Target, a PAAR domain-containing protein from Photorhabdus: MRSVVEGKKIILKGDTTTTGGDVLNGSGLVNQQRSVACKGDPVFCPACKQTGAIAEGSHLFNIQGIPVALEGHIVNCGCSTGACRLKVRP

Starting antibody Fv: VH: EVQLVQSGAEVKKPGSSVKVSCKASGYTFNLDAYSWVRQAPGQGLEWMGVIYPVFDFANYAQKFQGRVTITADESTSTAYMELSSLRSEDTAVYYCARSPPTRSTKFAYWGQGTLVTVSS VL: NFMLTQPHSVSESPGKTVTISCTRSSGSITSGGVQWYQQRPGSAPTTVIYEYNKRPSGVPDRFSGSIDSSSNSASLTISGLKTEDEADYYCQSGDRSTVTWVFGGGTKLTVL

Computed backbone of the complex, before any changes:
């Protein structure tokens, strides 16, 4: 069962983006056998063909000081700010 | 106000198991992390493991991997630590420590400690 | 993983300043956070510094924390020493990739 923080689903390794990208890695913490992603974790964006990073994190929850990433959070990549956002992959 | 209240002292024989409880109050239980730390007589603090109830995730120090199980019960706001195959070297005070989810003062709140004595 | 090394003991006179070091054996001291705990005999530890240099509410500003990347170490500095500061002090740091915590071996502070 995927956890919810701030009313949004947490992001795990292998989740996608609005530009068709993938979350490449996460923390050492595992939920549903997949690493929980945090602010700063790498994301590949096929639209701009760059590996970017998760730019936002929860205001309420962190793993050893690094905010966890949530559904809809922005990815900094080669796209316009706000164009690349995290999505939950089932 | 945040309090962590641990179960009482226990005397155990070698080879048995002990399960220590840590009841939390004052905050939403499932959003915090709960660590277990022990201290043998005259010795320093030793981290044993952690549970993140919101993620149903527990992790342990390698020294204790295979002997320790940390669990949480949201309905009672209680974390548990079970240590199996007890030896005399496991005689210690066992503390639970609570890490709030935001702006974390790591181990901001500590339980009062539970003395576990392992003797024949 | 890594170890945190502290001096076994330090001592200093009331009113003076003491510094307790905490050296990380592998990985950067800047990557896992650093906390400092005070423990008096018979009591649970209490936090005096978190996230390298921050003080919880109620901790006097004569307690301060710092890091030195070149020596891969953190320090707890206590100025204006009082006899009530006699305690054991532990540093703590973590490893975010394994979600583990490590304590230093502890330092007994004696105020002479």
């Amino acid at each position: 069962m995927r956890s919810v923080v701030e009313g949004k689903k947490i992001i795990l390794k292998g989740d996608t983006t609005t530009t068709g990208g993938d979350v490449l890695n996460g923390s050492g913490l595992v939920n549903q056998q997949r690493s929980v992603a945090c602010k700063g974790d790498p994301v590949f964006c096929p639209a701009c063909k760059q590996t970017g990073a998760i730019a936002e994190g929860s205001h309420l929850f962190n793993i050893q000081g690094i905010p966890v990433a949530l559904e809809g959070h922005i990815v900094n990549c080669g796209c316009s700010t706000g164009a690349c956002r995290l999505k939950v992959r089932p | 106000e945040v309090q962590l209240v641990q179960s009482g002292a226990e005397v155990k024989k070698p080879g048995s198991s002990v399960k220590v409880s840590c009841k939390a109050s004052g905050y939403t239980f499932n959003l915090d992390a709960y660590s277990w730390v022990r201290q043998a007589p005259g010795q320093g603090l030793e981290w044993m493991g952690v549970i993140y109830p919101v993620f149903d995730f527990a992790n342990y120090a390698q020294k204790f991997q295979g002997r320790v199980t940390i669990t949480a019960d949201e309905s009672t706001s209680t974390a548990y630590m079970e240590l199996s195959s007890l030896r005399s070297e496991d005689t210690a005070v066992y503390y639970c420590a609570r890490s709030p989810p935001t702006r974390s003062t790591k181990f901001a709140y500590w339980g009062q400690g539970t003395l576990v004595t392992v003797s024949s | 993983n890594f170890m945190l090394t502290q001096p076994h003991s330090v001592s200093e006179s009331p009113g003076k300043t003491v510094t307790i070091s905490c050296t990380r054996s592998s990985g950067s001291i800047t990557s896992g956070g650093v906390q400092w705990y005070q423990q008096r005999p018979g009591s649970a530890p209490t936090t005096v510094i978190y996230e390298y240099n921050k003080r919880p509410s109620g901790v006097p500003d004569r307690f301060s924390g710092s890091i030195d990347s070149s020596s891969n170490s953190a320090s707890l500095t206590i100025s204006g020493l009082k006899t009530e500061d006699e305690a054991d002090y532990y540093c703590q740091s973590g490893d975010r990739s394994t979600v583990t915590w490590v304590f230093g071996g502890g330092t007994k502070l004696t105020v002479l």

The site consists mostly of loops, notably target residues 26–31 and 59–66, where the hydrophobic L29 and F61 lie among polar side chains and exposed backbone. The starting antibody meets L29 and F61 mainly with CDR-H2, reaches L60 through N62 with CDR-H3, and spans G28 and Q64 with CDR-L3.

Antibody residues carry H: for the heavy chain or L: for the light chain, and are numbered sequentially along each. Residues without a prefix belong to the target. Every structure and outcome here reflects how a structure prediction model sees the interface, and none comes from an experiment. Each mutant is made from and compared with the current lead, initially the starting design.

## Mutant 1: H:P101→W

Q: What happens when H:P101→W puts a large aromatic ring in CDR-H3?

A: The mutant ranks about the same, and the current lead stays. Proline rests against F61 and hydrogen-bonds to N62 through its backbone, whereas tryptophan lies against L60. The new contact may offset the lost ones.

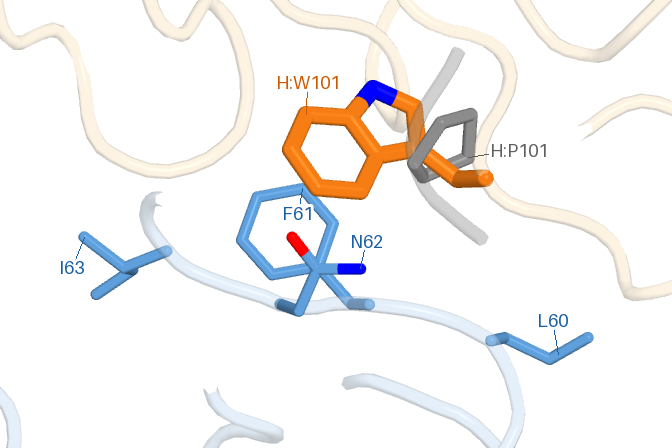
H:P101→W beside target L60, F61, N62 and I63, with the old side chain gray, the new one orange and the target blue. Each close-up shows one of several predicted models, with close polar atoms joined by dashes; the text counts only contacts that most of the models share.

## Mutant 2: H:Y52→L

Q: How does H:Y52→L, a smaller hydrophobic residue in CDR-H2, fare?

A: It is predicted to impair binding and is dropped. Tyrosine touches both L29 and F61, perhaps because its broad ring can span them. The model cannot place the leucine mutant reliably, so its contacts are unknown.

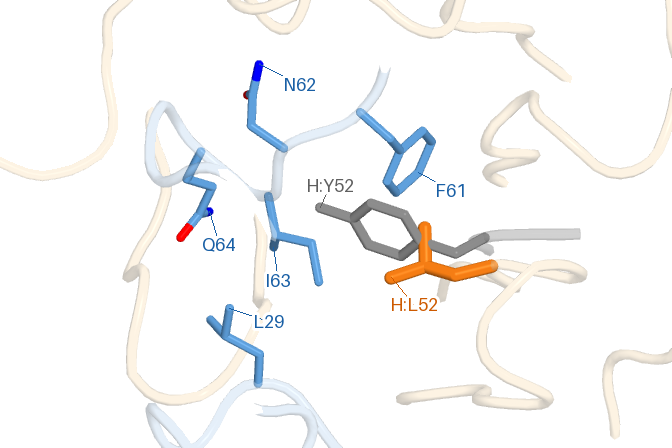
H:Y52→L with target L29 and F61 through Q64.

## Mutant 3: L:V99→N

Q: L:V99→N brings an amide into CDR-L3. What follows?

A: Predicted affinity decreases, so valine stays. It sits against G28 and L29, a largely nonpolar surface that would probably repay asparagine poorly for shedding its water. No dependable pose of the mutant is available to check this.

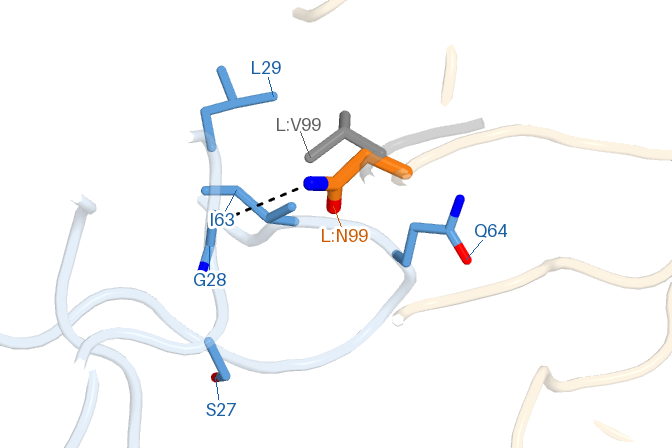
L:V99→N with target S27, G28, L29, I63 and Q64.

## Mutant 4: L:S97→T

Q: Does the extra methyl group of L:S97→T matter in CDR-L3?

A: The ranking holds steady, and the swap is left behind. Serine only grazes G28, while threonine forms a backbone-to-backbone hydrogen bond with it, and H:T102 gains contact with N62. Added contacts need not mean a better design.

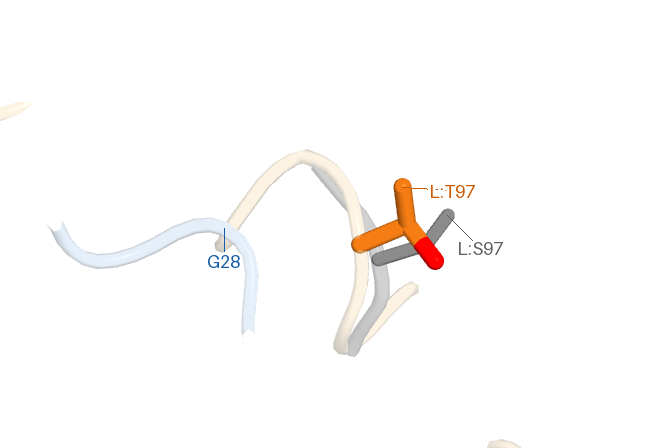
L:S97→T beside target G28.

## Mutant 5: L:R96→Y

Q: What comes of L:R96→Y, which trades a CDR-L3 charge for a ring?

A: By the model, this mutant is less likely to bind, and arginine stays. That residue hydrogen-bonds with G28 and Q64 and lies along Q64 and I66. Tyrosine may lack the flexible reach to do likewise, though its pose is too uncertain to tell.

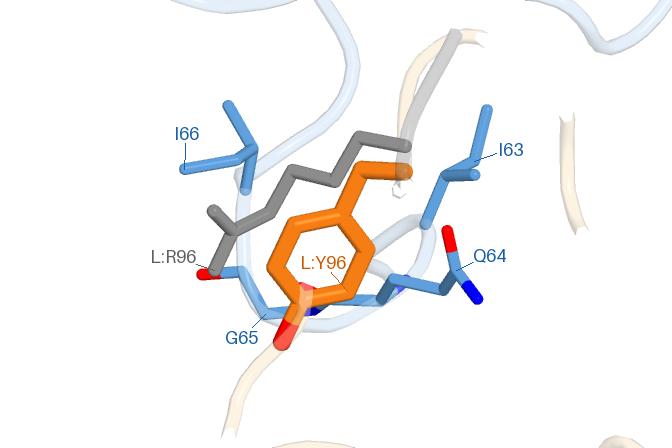
L:R96→Y laid onto the earlier design's pose, near target I63 through I66.

## Mutant 6: H:F57→S and H:S104→D

Q: How do H:F57→S in CDR-H2 and H:S104→D in CDR-H3 perform together?

A: The pair ranks far better and becomes the current lead. H:F57 rested on L29 and V30, and its serine replacement hydrogen-bonds to the V30 backbone. H:S104 hardly reached N62 and G65, but aspartate fits against N62, I63 and Q64 and bonds to the backbone of Q64 and G65. Elsewhere, H:N59 gains a bond to the G28 backbone and L:V99 meets Q64.

A carboxylate is well suited to accepting hydrogen bonds from a loop's backbone NH groups. Still, the swaps arrive together, so neither can take the credit alone.

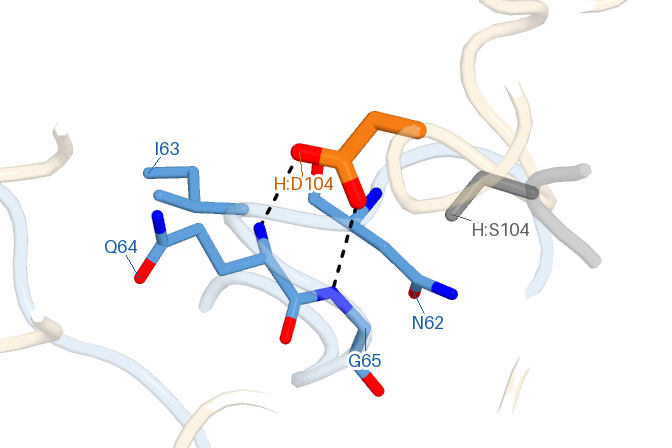
H:S104→D near target N62 through G65, with the earlier binder laid onto the mutant's pose.

## Mutant 7: H:S57→N and H:D104→N

Q: What if both positions become asparagine, through H:S57→N and H:D104→N?

A: The mutant ranks worse and is set aside. H:N57 keeps the V30 backbone bond. H:N104 bonds to the backbone of N62, Q64 and G65 but no longer nestles against I63 and Q64, while H:F55 trades packing against I63 for N31. Losing the charge or the close fit could matter, but either swap may be responsible.

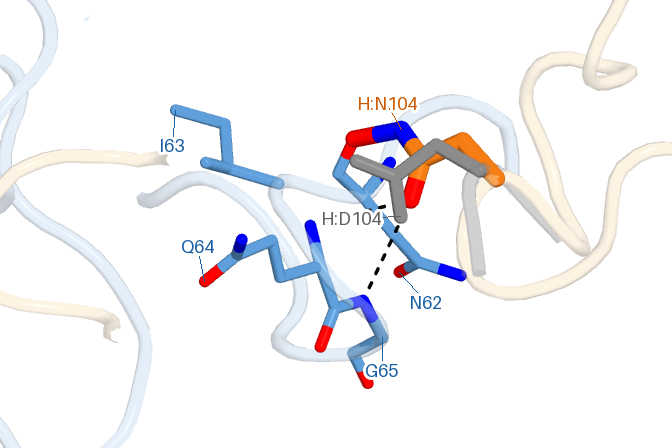
H:D104→N with target N62 through G65.

## Mutant 8: L:G33→F

Q: What does adding a side chain to CDR-L1 with L:G33→F do?

A: Predicted affinity increases, and the swap joins the current lead. Glycine had no stable contact, whereas phenylalanine lies against G65. L:R96 also gains contact with S27 and a salt bridge to D41, while H:F55 loses I63. The benefit need not come from the ring itself, since replacing a flexible glycine may steady the surrounding loops.

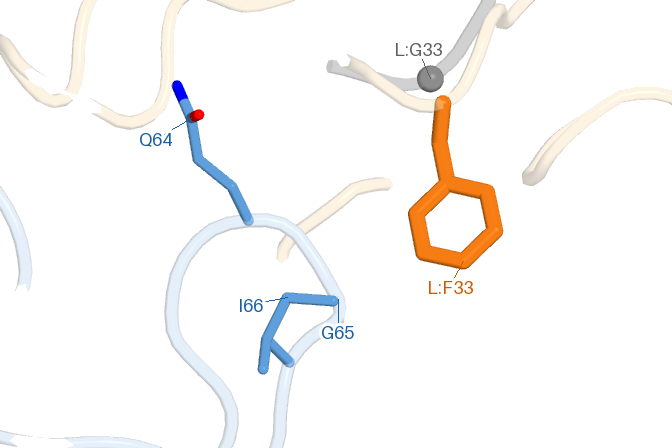
L:G33→F beside target Q64, G65 and I66.

## Mutant 9: H:L31→F

Q: How does the model respond to H:L31→F in CDR-H1?

A: It sees little difference, so leucine remains. Both side chains touch F61, and an aromatic ring seems to offer nothing here beyond the hydrophobic contact that leucine already supplies.

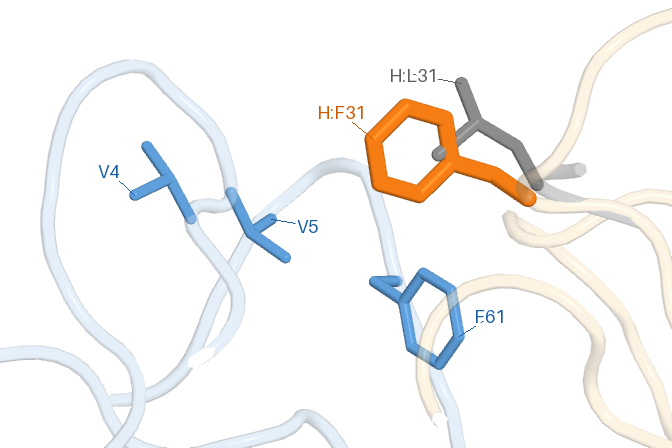
H:L31→F with target V4, V5 and F61.

## Mutant 10: L:W101→Y

Q: L:W101→Y shrinks an aromatic residue in CDR-L3. What is the effect?

A: Predicted binding is essentially unchanged, and tryptophan is retained. Either ring lies against Q64, which suggests that the smaller one offers enough flat surface for this glutamine.

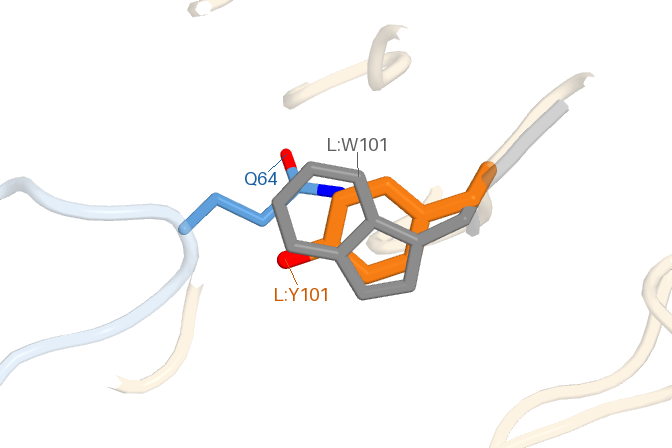
L:W101→Y beside target Q64.

## Mutant 11: H:T102→S and H:D104→N

Q: Where do two CDR-H3 swaps, H:T102→S and H:D104→N, leave the design?

A: It is less likely to bind, by the model, and neither is kept. H:S102 preserves the bond to N62 but replaces threonine's packing against L60 with a backbone hydrogen bond. H:N104 merely brushes N62 and G65, without aspartate's bonds, and H:S57 loses contact with L29. A looser hold on N62 through G65 is a plausible cause, although the swaps are not separated.

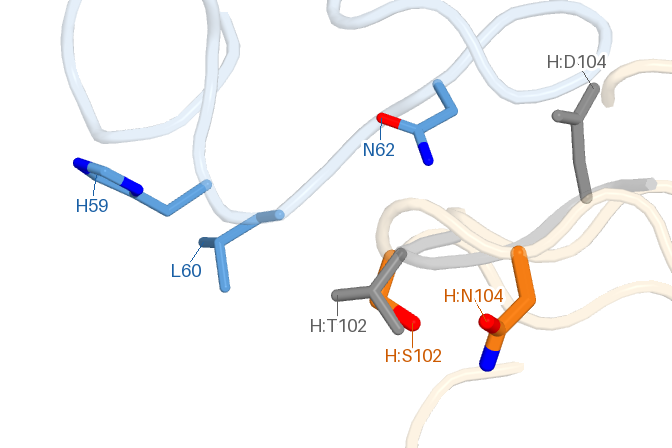
H:T102→S and H:D104→N near target H59, L60 and N62, with the earlier binder laid onto the mutant's pose.

## Mutant 12: L:S97→K

Q: Does a positive charge in CDR-L3, from L:S97→K, shift the prediction?

A: The mutant ranks level with the current lead, which stays. Lysine, like serine, only skims G28. Together with the threonine result, this points to a tolerant position at the edge of the interface.

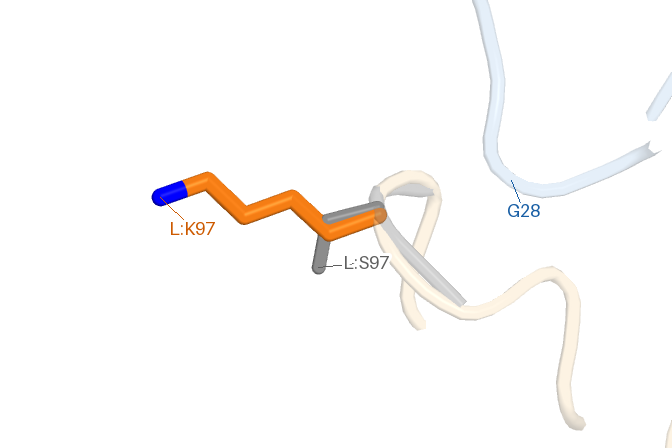
L:S97→K beside target G28.

## Mutant 13: H:A33→I

Q: What results from H:A33→I, a larger, branched side chain in CDR-H1?

A: The swap is predicted to improve binding and is carried forward. Alanine made no consistent contact, but isoleucine reaches F61, even as H:L31 loses touch with it. Position H:33 may be the better place from which to cover this hydrophobic ring.

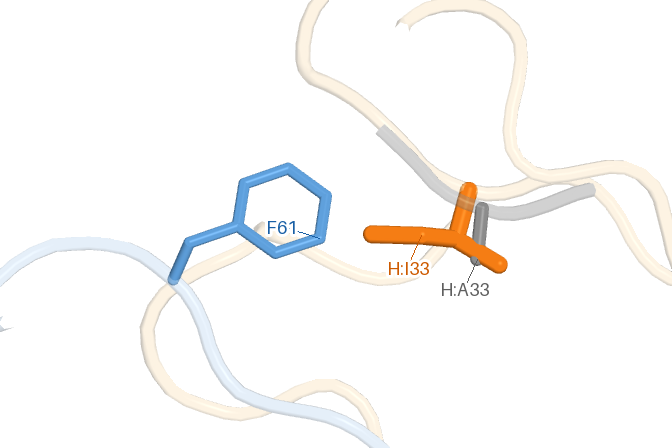
H:A33→I beside target F61.

## Mutant 14: H:T102→L

Q: How does CDR-H3 take the more hydrophobic H:T102→L?

A: Predicted affinity stays about where it was, and threonine remains. Leucine keeps the L60 contact and the backbone bond to N62, adding a backbone-to-backbone bond with L60. Reliance on main-chain bonds may explain why this change of side chain is tolerated.

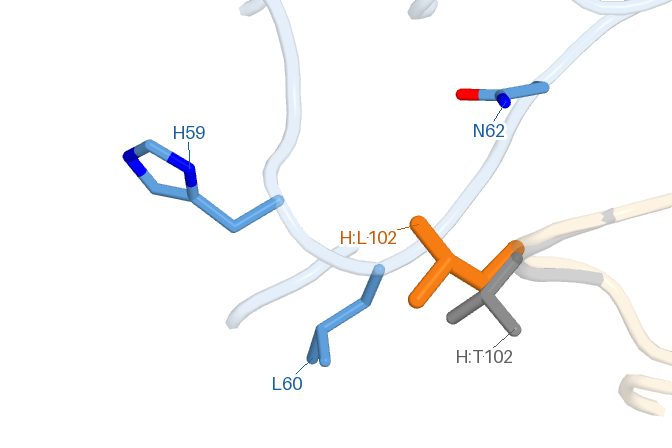
H:T102→L with target H59, L60 and N62.

## Mutant 15: H:T105→E and L:T98→Y

Q: What is the combined effect of H:T105→E in CDR-H3 and L:T98→Y in CDR-L3?

A: There is no clear change in rank, so neither is adopted. H:T105 leans on Q64, while glutamate scarcely reaches Q64 or G65. Position L:98 stays at the fringe of G28. L:R96 gives up S27, its G28 bond and the D41 salt bridge, but gains I66 and a bond to the Q64 backbone, so it may have comparable alternative arrangements.

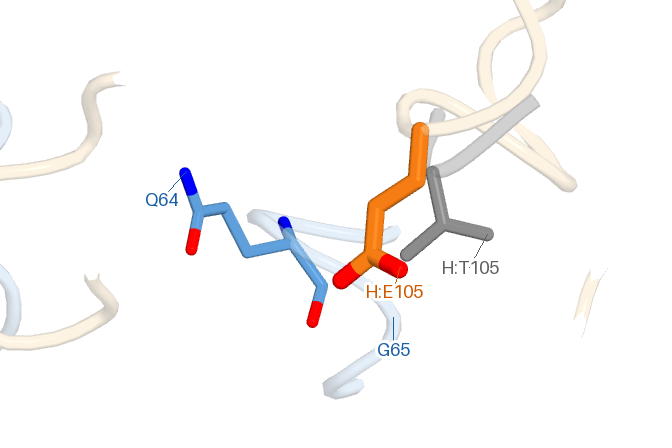
H:T105→E near target Q64 and G65.

## Mutant 16: H:D104→N and L:V99→L

Q: How does H:D104→N in CDR-H3 fare alongside L:V99→L in CDR-L3?

A: Predicted affinity decreases sharply, and the current lead stands. Asparagine bonds to the backbone of N62, Q64 and G65 but loses the packing against I63 and Q64. Valine touched S27, G28, L29, I63 and Q64, whereas leucine keeps only G28 and L29.

CDR-L3 gains some contacts elsewhere, but CDR-H2 loses its bonds to S3 and N31 and the contact between H:S57 and L29. Two conservative swaps together seem to disturb the wider interface, with the share of each unknown.

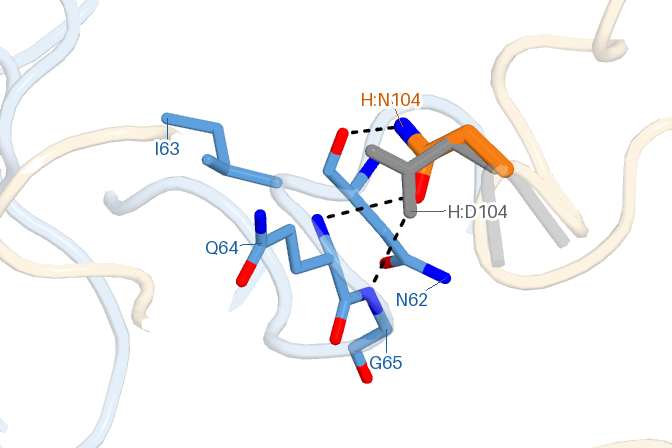
H:D104→N beside target N62, I63, Q64 and G65.

## Mutant 17: L:F33→T

Q: What happens when L:F33→T puts a small polar residue in CDR-L1?

A: The mutant is about as likely to bind, by the model, and phenylalanine stays. Threonine loses the G65 contact, and L:R96 trades its backbone bonds with G28 and Q64 for packing against Q64. The ring thus appears dispensable, and the earlier gain may owe more to replacing glycine.

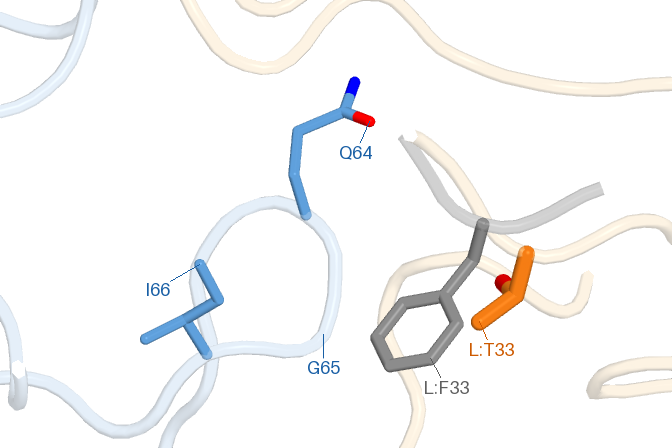
L:F33→T with target Q64, G65 and I66.

## Mutant 18: H:D104→T

Q: What does H:D104→T in CDR-H3 do on its own?

A: It is predicted to impair binding, so aspartate is kept. Threonine hydrogen-bonds to N62 and to the backbone of N62, Q64 and G65, but lacks the packing against I63 and Q64. H:P101 gains a bond to N62, while L:R96 loses one to Q64. This single swap shows a preference for aspartate, perhaps for its charge and shape, since hydrogen bonds to the same loop do not suffice.

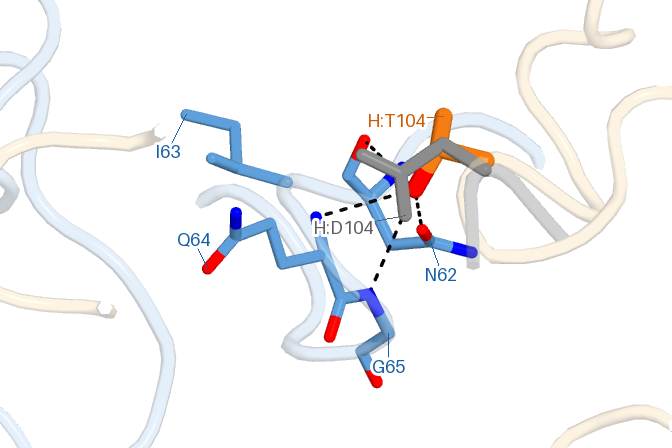
H:D104→T with target N62 through G65.

## What this target wants

The best design overall is mutant 13, which carries H:A33→I, H:F57→S, H:S104→D and L:G33→F. It ranks far better than the start, and its interface is predicted with confidence.

Its sequence: VH: EVQLVQSGAEVKKPGSSVKVSCKASGYTFNLDIYSWVRQAPGQGLEWMGVIYPVFDSANYAQKFQGRVTITADESTSTAYMELSSLRSEDTAVYYCARSPPTRDTKFAYWGQGTLVTVSS VL: NFMLTQPHSVSESPGKTVTISCTRSSGSITSGFVQWYQQRPGSAPTTVIYEYNKRPSGVPDRFSGSIDSSSNSASLTISGLKTEDEADYYCQSGDRSTVTWVFGGGTKLTVL

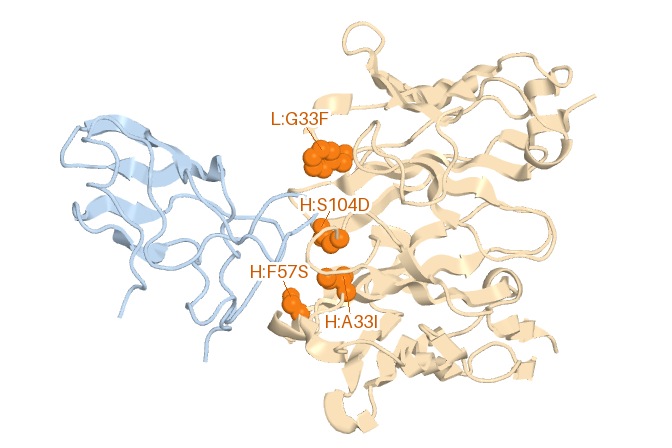
The whole final complex, with the target pale blue, the binder pale orange and the side chains that differ from the start as orange spheres.

The predictions favor hydrophobic cover for target L29 and F61. The aromatic H:Y52 and H:F55 span both, while H:V54 and isoleucine at H:33 add to the cover of F61. Nearby, the small polar H:S57 and H:N59 bond to the backbone of V30 and G28, though neither is tested alone.

Along target N62 through G65, they favor aspartate at H:104, which combines close packing with bonds to the loop's backbone. In the light chain, they favor the long, charged L:R96 and the compact, nonpolar L:V99, each bridging G28 and Q64. At L:33, phenylalanine ranks above glycine, and threonine serves about as well as phenylalanine.

The swaps to avoid, by the model, are leucine at H:52, tyrosine at L:96, asparagine at L:99 and threonine at H:104. Every mutant with asparagine at H:104 also ranks worse, most of all with leucine at L:99, although it always comes with a second swap. The swaps tried at H:31, H:101, H:105, L:97, L:98 and L:101, and leucine at H:102, leave predicted binding much the same, so these positions appear to offer the most freedom.